# Antibody Fv replacements against the phage regulator AlpA

The target is the phage transcriptional regulator AlpA from Methylocella: MSSPSAKTIAPLLDEVAVAALLGVSRACLRQWRVKGGGPEYVSVGRCVRYRESGVEAWLDARTRASTSQELRQ

The starting Fv, numbered sequentially along its heavy (H:) and light (L:) chains, is: VH: EVQLQQSGPELVKPGASVKISCKASGYTSTLNFINWVKQSHGKNLEWIGLIITKPDITRYNQKFKGKATLTVDKSSRTAYMELLSLTSEDSAVYYCARYSAGSSGMNVWGAGTTVTVSS VL: DIQMTQTTSSLSASLGDRVTISCRASQDVEDYLHWYQQKPDGTVNLLIFYSSNLSSGVPSRFSGSGSGTDYSLTISNLEQEDIATYFCQQSGDLPPTFGGGTKLEIK

Backbone model:
Amino acid sequence: MSSPSAKTIAPLLDEVAVAALLGVSRACLRQWRVKGGGPEYVSVGRCVRYRESGVEAWLDARTRASTSQELRQ
Amino acid sequence: EVQLQQSGPELVKPGASVKISCKASGYTSTLNFINWVKQSHGKNLEWIGLIITKPDITRYNQKFKGKATLTVDKSSRTAYMELLSLTSEDSAVYYCARYSAGSSGMNVWGAGTTVTVSS
Amino acid sequence: DIQMTQTTSSLSASLGDRVTISCRASQDVEDYLHWYQQKPDGTVNLLIFYSSNLSSGVPSRFSGSGSGTDYSLTISNLEQEDIATYFCQQSGDLPPTFGGGTKLEIK
């Protein structure tokens, strides 16, 4: 049996991974969390985490709506 | 289960270049963060950079800009690192490693590729 | 770059011992601190992520603690398979950087 469930809890991305993926600083992610406009996140105590699917959905929405818009706003 | 399969050892001459492969096998997500790490003399580990295989995004340690070039072949799910203008200081073991947010570190490592630069 | 210091480069202990390996960062890494085990054959495993979280499949005799600039890996009830070199790594700032490693031997 080599077909893992798609609904197995996927690891949450930390801020460093998301910053690298999006080509933005950790500071940019923090600004987005305060002002809005960034990927969905969850707060786990003091820690911020992102679902891979949430980051992908956010990217897909930006890809369909615009061209090569800067991700660091 | 994700596995990273690295190409075999390389014996190369100074001044040449070498290209090392890292193939992802098993079940993988759509996002794949492949890091490259240099280990000198079995001790010092240095992060070279990462490539995200979809979309193709690279991030480099400034120390390795101009020395290392990271690429990916999407069809074969293989990441590559090319090392240029080799010197004896490039002799090391080179690892690829997958970054995982759930583990917040590099949770899957290749077996390493030994590069020996001999005069 | 953030310097990661493991002051103990080599450590010898007996089976069943409890050992603690220290790691110090040159600045606050905000718990973005990970521990790796490198076996003698070169195999590398993630043990602890984000200071204190046990990676999947890692025995509970491994634990991590610390915050800010000071972090520790503790191995309780030392076993033969724990012969390895242990590295800390920060990911709080680019580039990620590693400590110099602590080689553990069983006497």

Every structure and binding outcome described here is computed, and none is measured.

## H:G102S

H:G102S, in CDR-H3, is predicted to be beneficial. H:Gly102 forms a backbone hydrogen bond with target Leu12, whereas the serine only grazes Leu12 and Asp14. In exchange, H:Ala101 gains a backbone hydrogen bond with Asp14 and H:Ser104 settles against target Val16, although L:Tyr32 loses its packing with Asp14. Serine allows fewer backbone conformations than glycine, so the benefit may come from reshaping the loop. This variant becomes the best design so far.

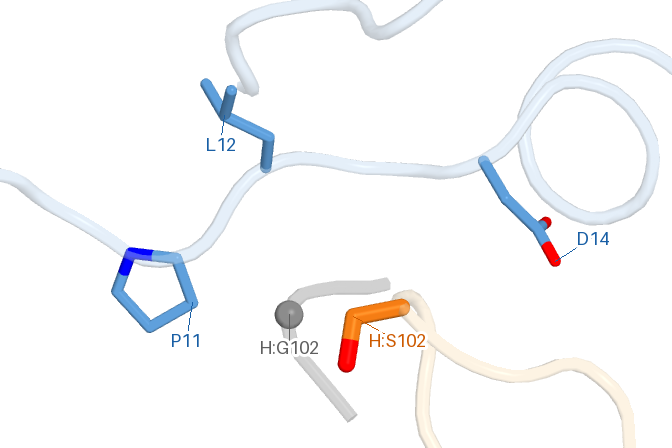
H:G102S beside target Pro11, Leu12 and Asp14, with the old side chain gray, the new one orange and target residues blue. Only one of the repeated predictions is pictured each time, with dashes for its possible hydrogen bonds; the description keeps to bonds found in a majority of the models.

## H:Y99F/H:A101V/L:Y32T/L:Y50F

The calculation strongly disfavors H:Y99F/H:A101V/L:Y32T/L:Y50F. It cannot place this variant reliably on the target, so only the old contacts offer clues. L:Tyr50 hydrogen-bonds to target Asp14, which phenylalanine cannot do, and L:Tyr32 covers target Val16 and Arg26 with a ring that threonine lacks. H:Tyr99 makes only light contact, and H:Ala101 binds through its backbone. The light-chain losses are plausible causes, but neither is isolated.

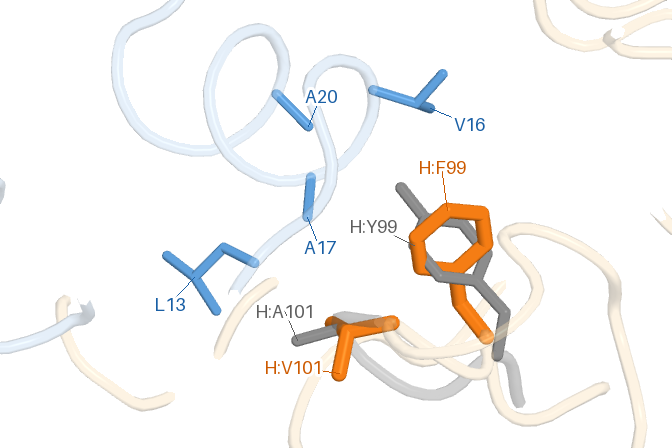
H:A101V and H:Y99F overlaid on the earlier design's pose, near target Leu13, Val16, Ala17 and Ala20.

## H:L50F/H:S102M/H:S103K/L:G92W

H:L50F/H:S102M/H:S103K/L:G92W is expected to hurt badly, and again no dependable binding geometry emerges. Before replacement, H:Leu50 skims target Ala20, the two serines lie loosely by target Asp14, and the L:Gly92 backbone hydrogen-bonds to target Arg26. Every new side chain is larger, so crowding is a reasonable guess, though no single position can be blamed.

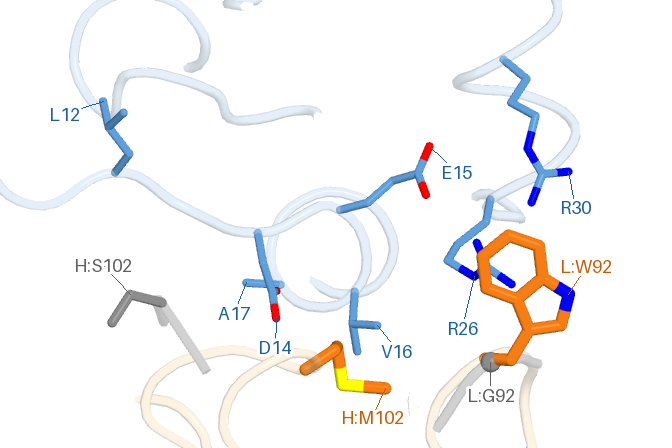
L:G92W and H:S102M superimposed on the earlier design's pose, with target residues including Leu12, Asp14 and Arg26.

## H:L31N

H:L31N, in CDR-H1, is predicted to be deleterious. H:Leu31 rests against target Leu13 and Glu52, and asparagine hardly reaches either. H:Tyr99 gains a hydrogen bond to target Asp14 and contact with Val16, while H:Ser104 loses its Val16 packing. A polar amide is probably a poor substitute for leucine beside the hydrophobic Leu13, and H:Leu31 stays.

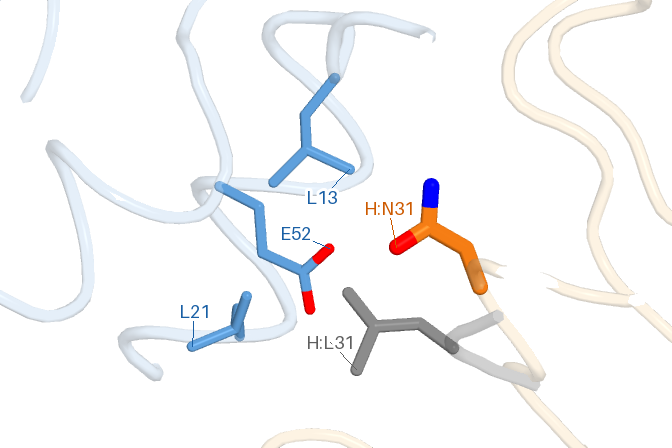
H:L31N with target Leu13, Leu21 and Glu52.

## H:P55Y/L:D93E

The calculation favors H:P55Y/L:D93E. In CDR-H2, H:Pro55 only brushes target Leu21. Tyrosine lies against Leu21 and Glu56 and hydrogen-bonds to Glu52 and Glu56, while neighboring H:Lys54 gains salt bridges to those same target glutamates. A ring tipped with a hydroxyl suits this spot, where hydrophobic and acidic side chains meet. Neither L:Asp93 nor L:Glu93 touches the target consistently, so the tyrosine is the likelier contributor, though it is not tested alone. Both replacements carry forward.

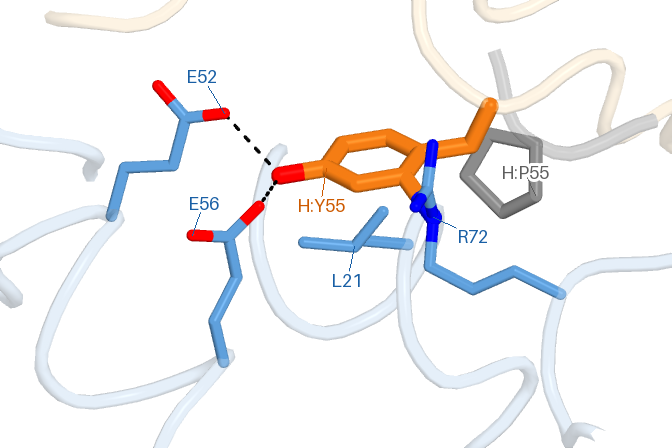
H:P55Y with target Leu21, Glu52, Glu56 and Arg72.

## H:F33W/H:S104Y

H:F33W/H:S104Y is disfavored by the calculation. H:Phe33 sits against target Ala17 and Ala20, whereas tryptophan contacts Leu13 and Ala17 and hydrogen-bonds to the Ala17 backbone. H:Tyr104 gives up the serine's backbone hydrogen bond to Asp14 and its Val16 contact, instead bonding to the Leu12 backbone and leaning on Asp14 and Arg49.

Meanwhile, H:Ala101 loses its backbone bond with Asp14, and H:Tyr55 no longer packs against Glu56. The larger rings seem to make their new contacts at the expense of existing ones.

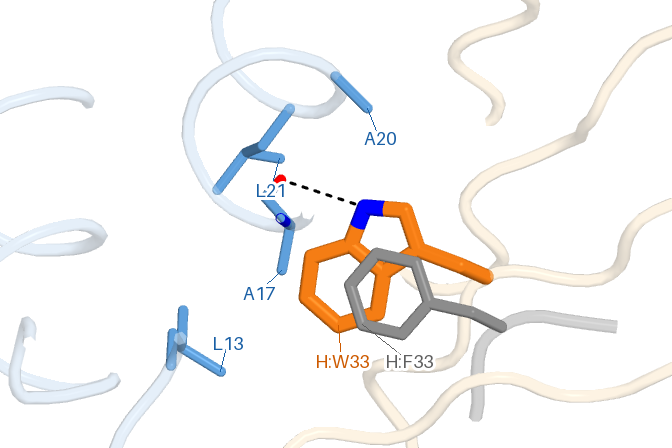
H:F33W with target Leu13, Ala17, Ala20 and Leu21.

## H:L31P/H:K54R/H:I57L/H:S104A

H:L31P/H:K54R/H:I57L/H:S104A is predicted to be strongly deleterious. H:Pro31 keeps the leucine's contact with target Glu52 but loses Leu13. H:Arg54 pairs with Glu52 alone, where lysine also reaches Glu56. H:Ala104 loses the serine's Asp14 bond and Val16 packing, and position H:57 remains at the fringe of Leu21. A new contact between H:Thr30 and target Pro11 apparently cannot offset these scattered losses.

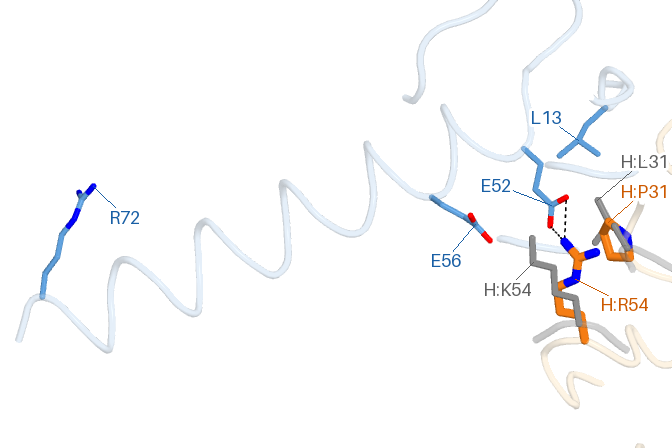
H:K54R and H:L31P with target Leu13, Glu52, Glu56 and Arg72.

## H:F33L/H:Y55K/H:Y99F/L:G92D

The calculation weighs heavily against H:F33L/H:Y55K/H:Y99F/L:G92D. H:Lys55 forms a salt bridge with target Glu56 but gives up the tyrosine's hold on Leu21 and Glu52. H:Leu33 scarcely meets Ala17 and Ala20, and H:Phe99 loses the Val16 contact. L:Asp92 trades a backbone hydrogen bond for a salt bridge with target Arg26, which also gains a hydrogen bond from L:Tyr32. The new charge pairs, which must compete with water, probably do not repay the lost aromatic packing.

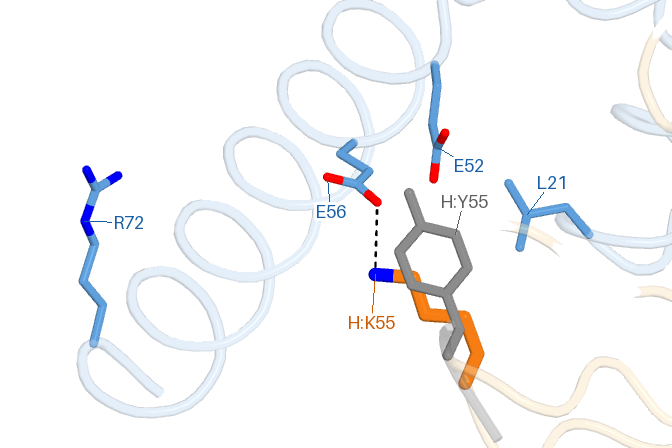
H:Y55K with target Leu21, Glu52, Glu56 and Arg72.

## H:F33Y/H:I57V/H:A101I/L:S91T

H:F33Y/H:I57V/H:A101I/L:S91T is expected to help. H:Ile101 keeps the alanine's backbone bond with target Asp14 and adds nonpolar contact with Pro11, Leu13 and Ala17. H:Tyr33 loses the phenylalanine's Ala20 packing but stays against Ala17 and hydrogen-bonds to its backbone. H:Tyr99 also gains packing with Asp14.

H:Val57 and L:Thr91, like their predecessors, make only glancing contact, near Leu21 and Val16 respectively. The contacts point toward H:Ile101 and H:Tyr33 without separating their effects. With all four replacements, this is now the best design so far.

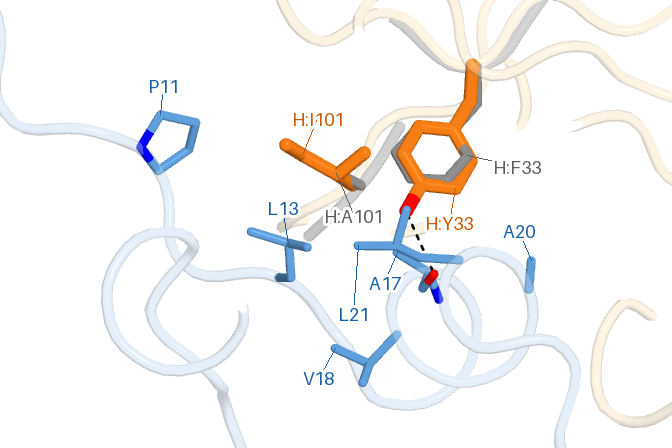
H:A101I and H:F33Y with target Pro11, Leu13, Ala17, Val18, Ala20 and Leu21.

## L:Y32F/L:G92A

L:Y32F/L:G92A is predicted to be neutral. Phenylalanine covers target Val16 and Arg26 as tyrosine does, and L:Ala92 retains the glycine's backbone hydrogen bond to Arg26. Neither interaction appears to depend on the atoms that change. The best design so far stays as it is.

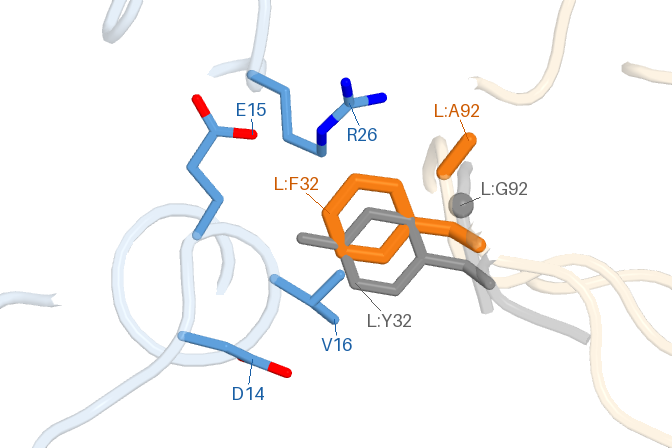
L:Y32F and L:G92A with target Asp14, Glu15, Val16 and Arg26.

## H:T30D/L:G92A

The calculation is essentially indifferent to H:T30D/L:G92A. Neither threonine nor aspartate at H:30 makes a lasting contact, so the added charge has no evident partner. L:Ala92 again keeps the backbone bond to target Arg26. Neither replacement is adopted.

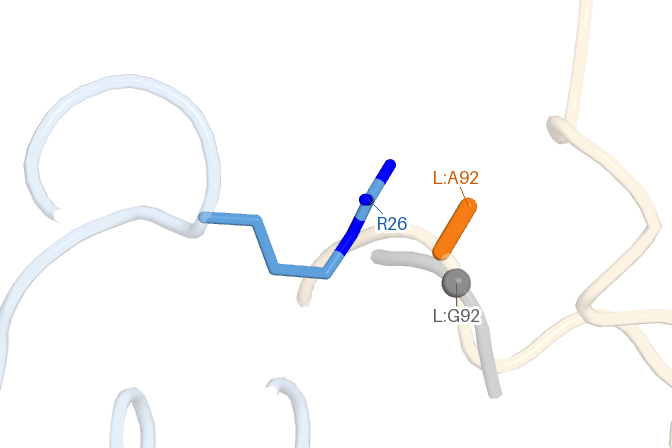
L:G92A beside target Arg26.

## H:I101V/H:S102N

H:I101V/H:S102N is expected to make little difference. The shorter valine loses target Pro11 but preserves the Leu13 and Ala17 packing and the backbone bond with Asp14. H:Asn102 is as loosely engaged near Leu12 and Arg49 as the serine, and H:Leu31 loses its Leu13 contact. The reach to Pro11 therefore looks dispensable, though H:Ile101 and H:Ser102 are kept.

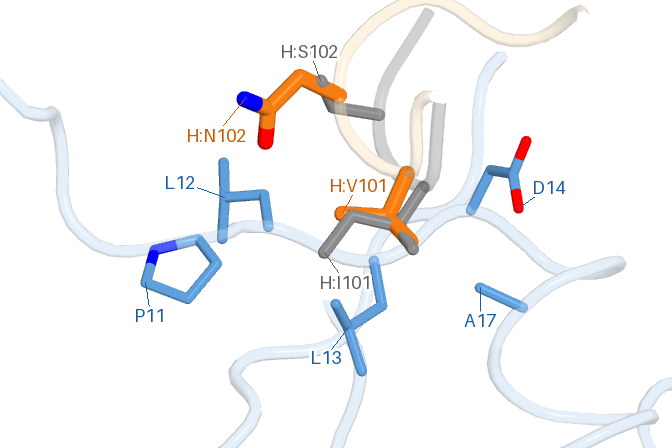
H:I101V and H:S102N with target Pro11, Leu12, Leu13, Asp14 and Ala17.

## L:G92A

On its own, L:G92A is predicted to be neutral. The hydrogen bond to target Arg26 comes from the main chain and survives the added methyl group. This CDR-L3 position seems to have room for alanine but to gain nothing from it, and glycine stays.

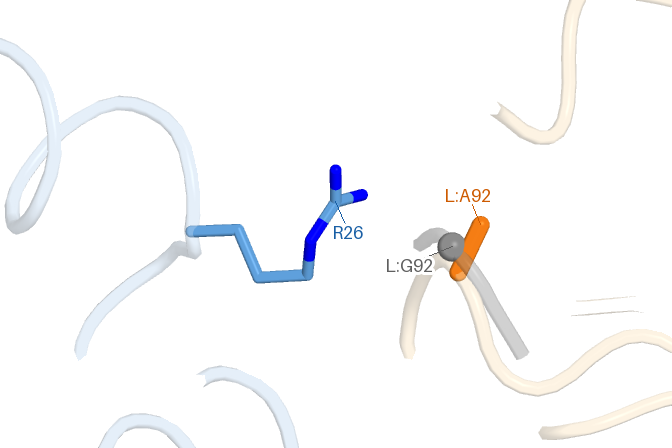
The single replacement L:G92A with target Arg26.

## L:Y32F

L:Y32F alone is neither favored nor disfavored by the calculation. Both rings lie against target Val16 and Arg26, suggesting that the hydroxyl contributes little at this CDR-L1 position. The tyrosine is retained.

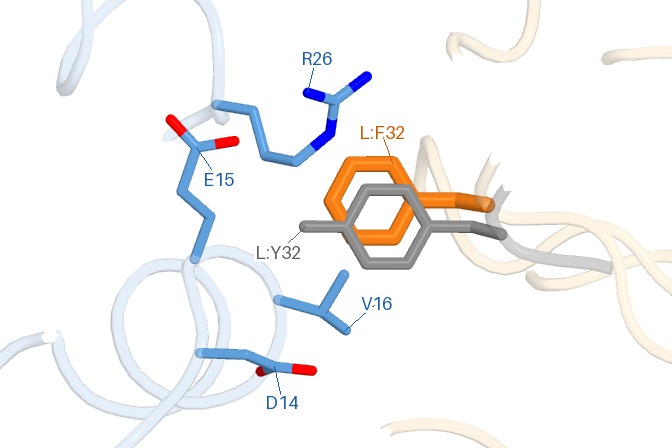
L:Y32F with target Asp14, Glu15, Val16 and Arg26.

## H:R59S/H:S100D

H:R59S/H:S100D is expected to hurt. H:Arg59 hydrogen-bonds to the backbone of target Ala20 and Leu21, and the much shorter serine makes no stable contact. Arginine suits such a site because carbonyls near the end of a helix are often free to accept hydrogen bonds. H:Asp100 also loses the serine's faint contact with target Asp14, perhaps through charge repulsion. Either replacement could contribute, and neither is kept.

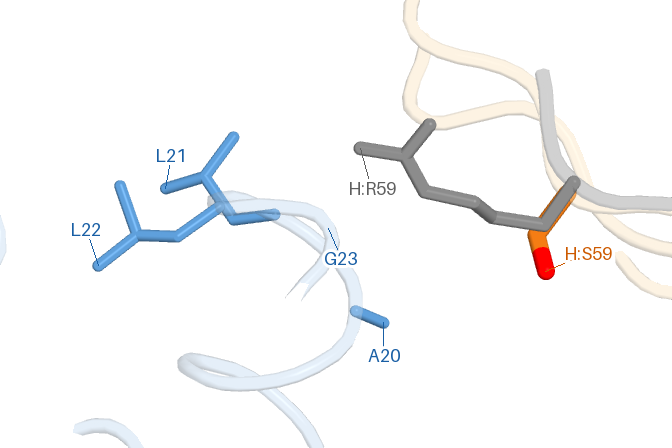
H:R59S with target Ala20, Leu21, Leu22 and Gly23.

## The best design overall

The best design carries H:F33Y/H:P55Y/H:I57V/H:A101I/H:G102S/L:S91T/L:D93E. The calculation favors it over the starting Fv by a large margin, with moderate confidence in the modelled interface.

Its sequence is: VH: EVQLQQSGPELVKPGASVKISCKASGYTSTLNYINWVKQSHGKNLEWIGLIITKYDVTRYNQKFKGKATLTVDKSSRTAYMELLSLTSEDSAVYYCARYSISSSGMNVWGAGTTVTVSS VL: DIQMTQTTSSLSASLGDRVTISCRASQDVEDYLHWYQQKPDGTVNLLIFYSSNLSSGVPSRFSGSGSGTDYSLTISNLEQEDIATYFCQQTGELPPTFGGGTKLEIK

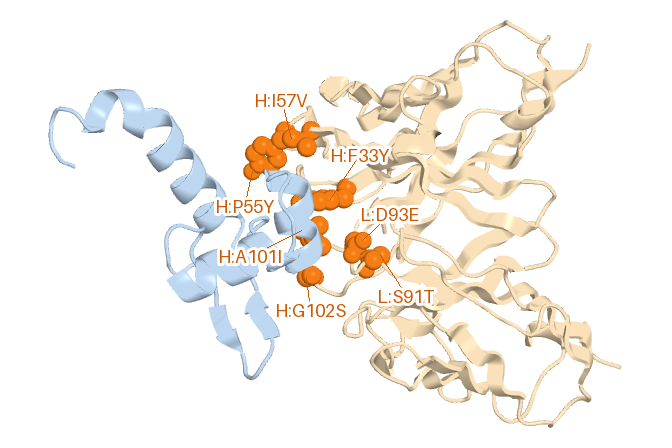
The final complex, with the target pale blue, the binder pale orange and side chains that differ from the start as orange spheres.

## What AlpA wants from a binder

The predictions favor nonpolar and aromatic cover for the target surface from Pro11 to Leu21. Isoleucine or valine at H:101 lies against Leu13 and Ala17 while its backbone bonds with Asp14. H:Leu31 also meets Leu13, and H:Ile52 meets Leu21. H:Tyr33 and H:Tyr99 combine packing with hydrogen bonds, to the Ala17 backbone and to Asp14 respectively. At L:32, either tyrosine or phenylalanine serves against Val16 and Arg26.

Around this surface, the favored designs match the target's polar groups. H:Lys54 and H:Tyr55 engage Glu52 and Glu56, with the tyrosine also covering Leu21. H:Arg59 reaches the Ala20 and Leu21 backbone, L:Glu30 pairs with Arg26 and Arg30, and glycine or alanine at L:92 offers its backbone to Arg26. At H:102, serine is favored over glycine.

The predictions argue against asparagine at H:31. With less certainty, because the replacements come in groups, they also argue against trading aromatic packing for salt bridges, shortening H:Arg59, and introducing several bulky side chains together, particularly at H:102 to H:104 and L:92.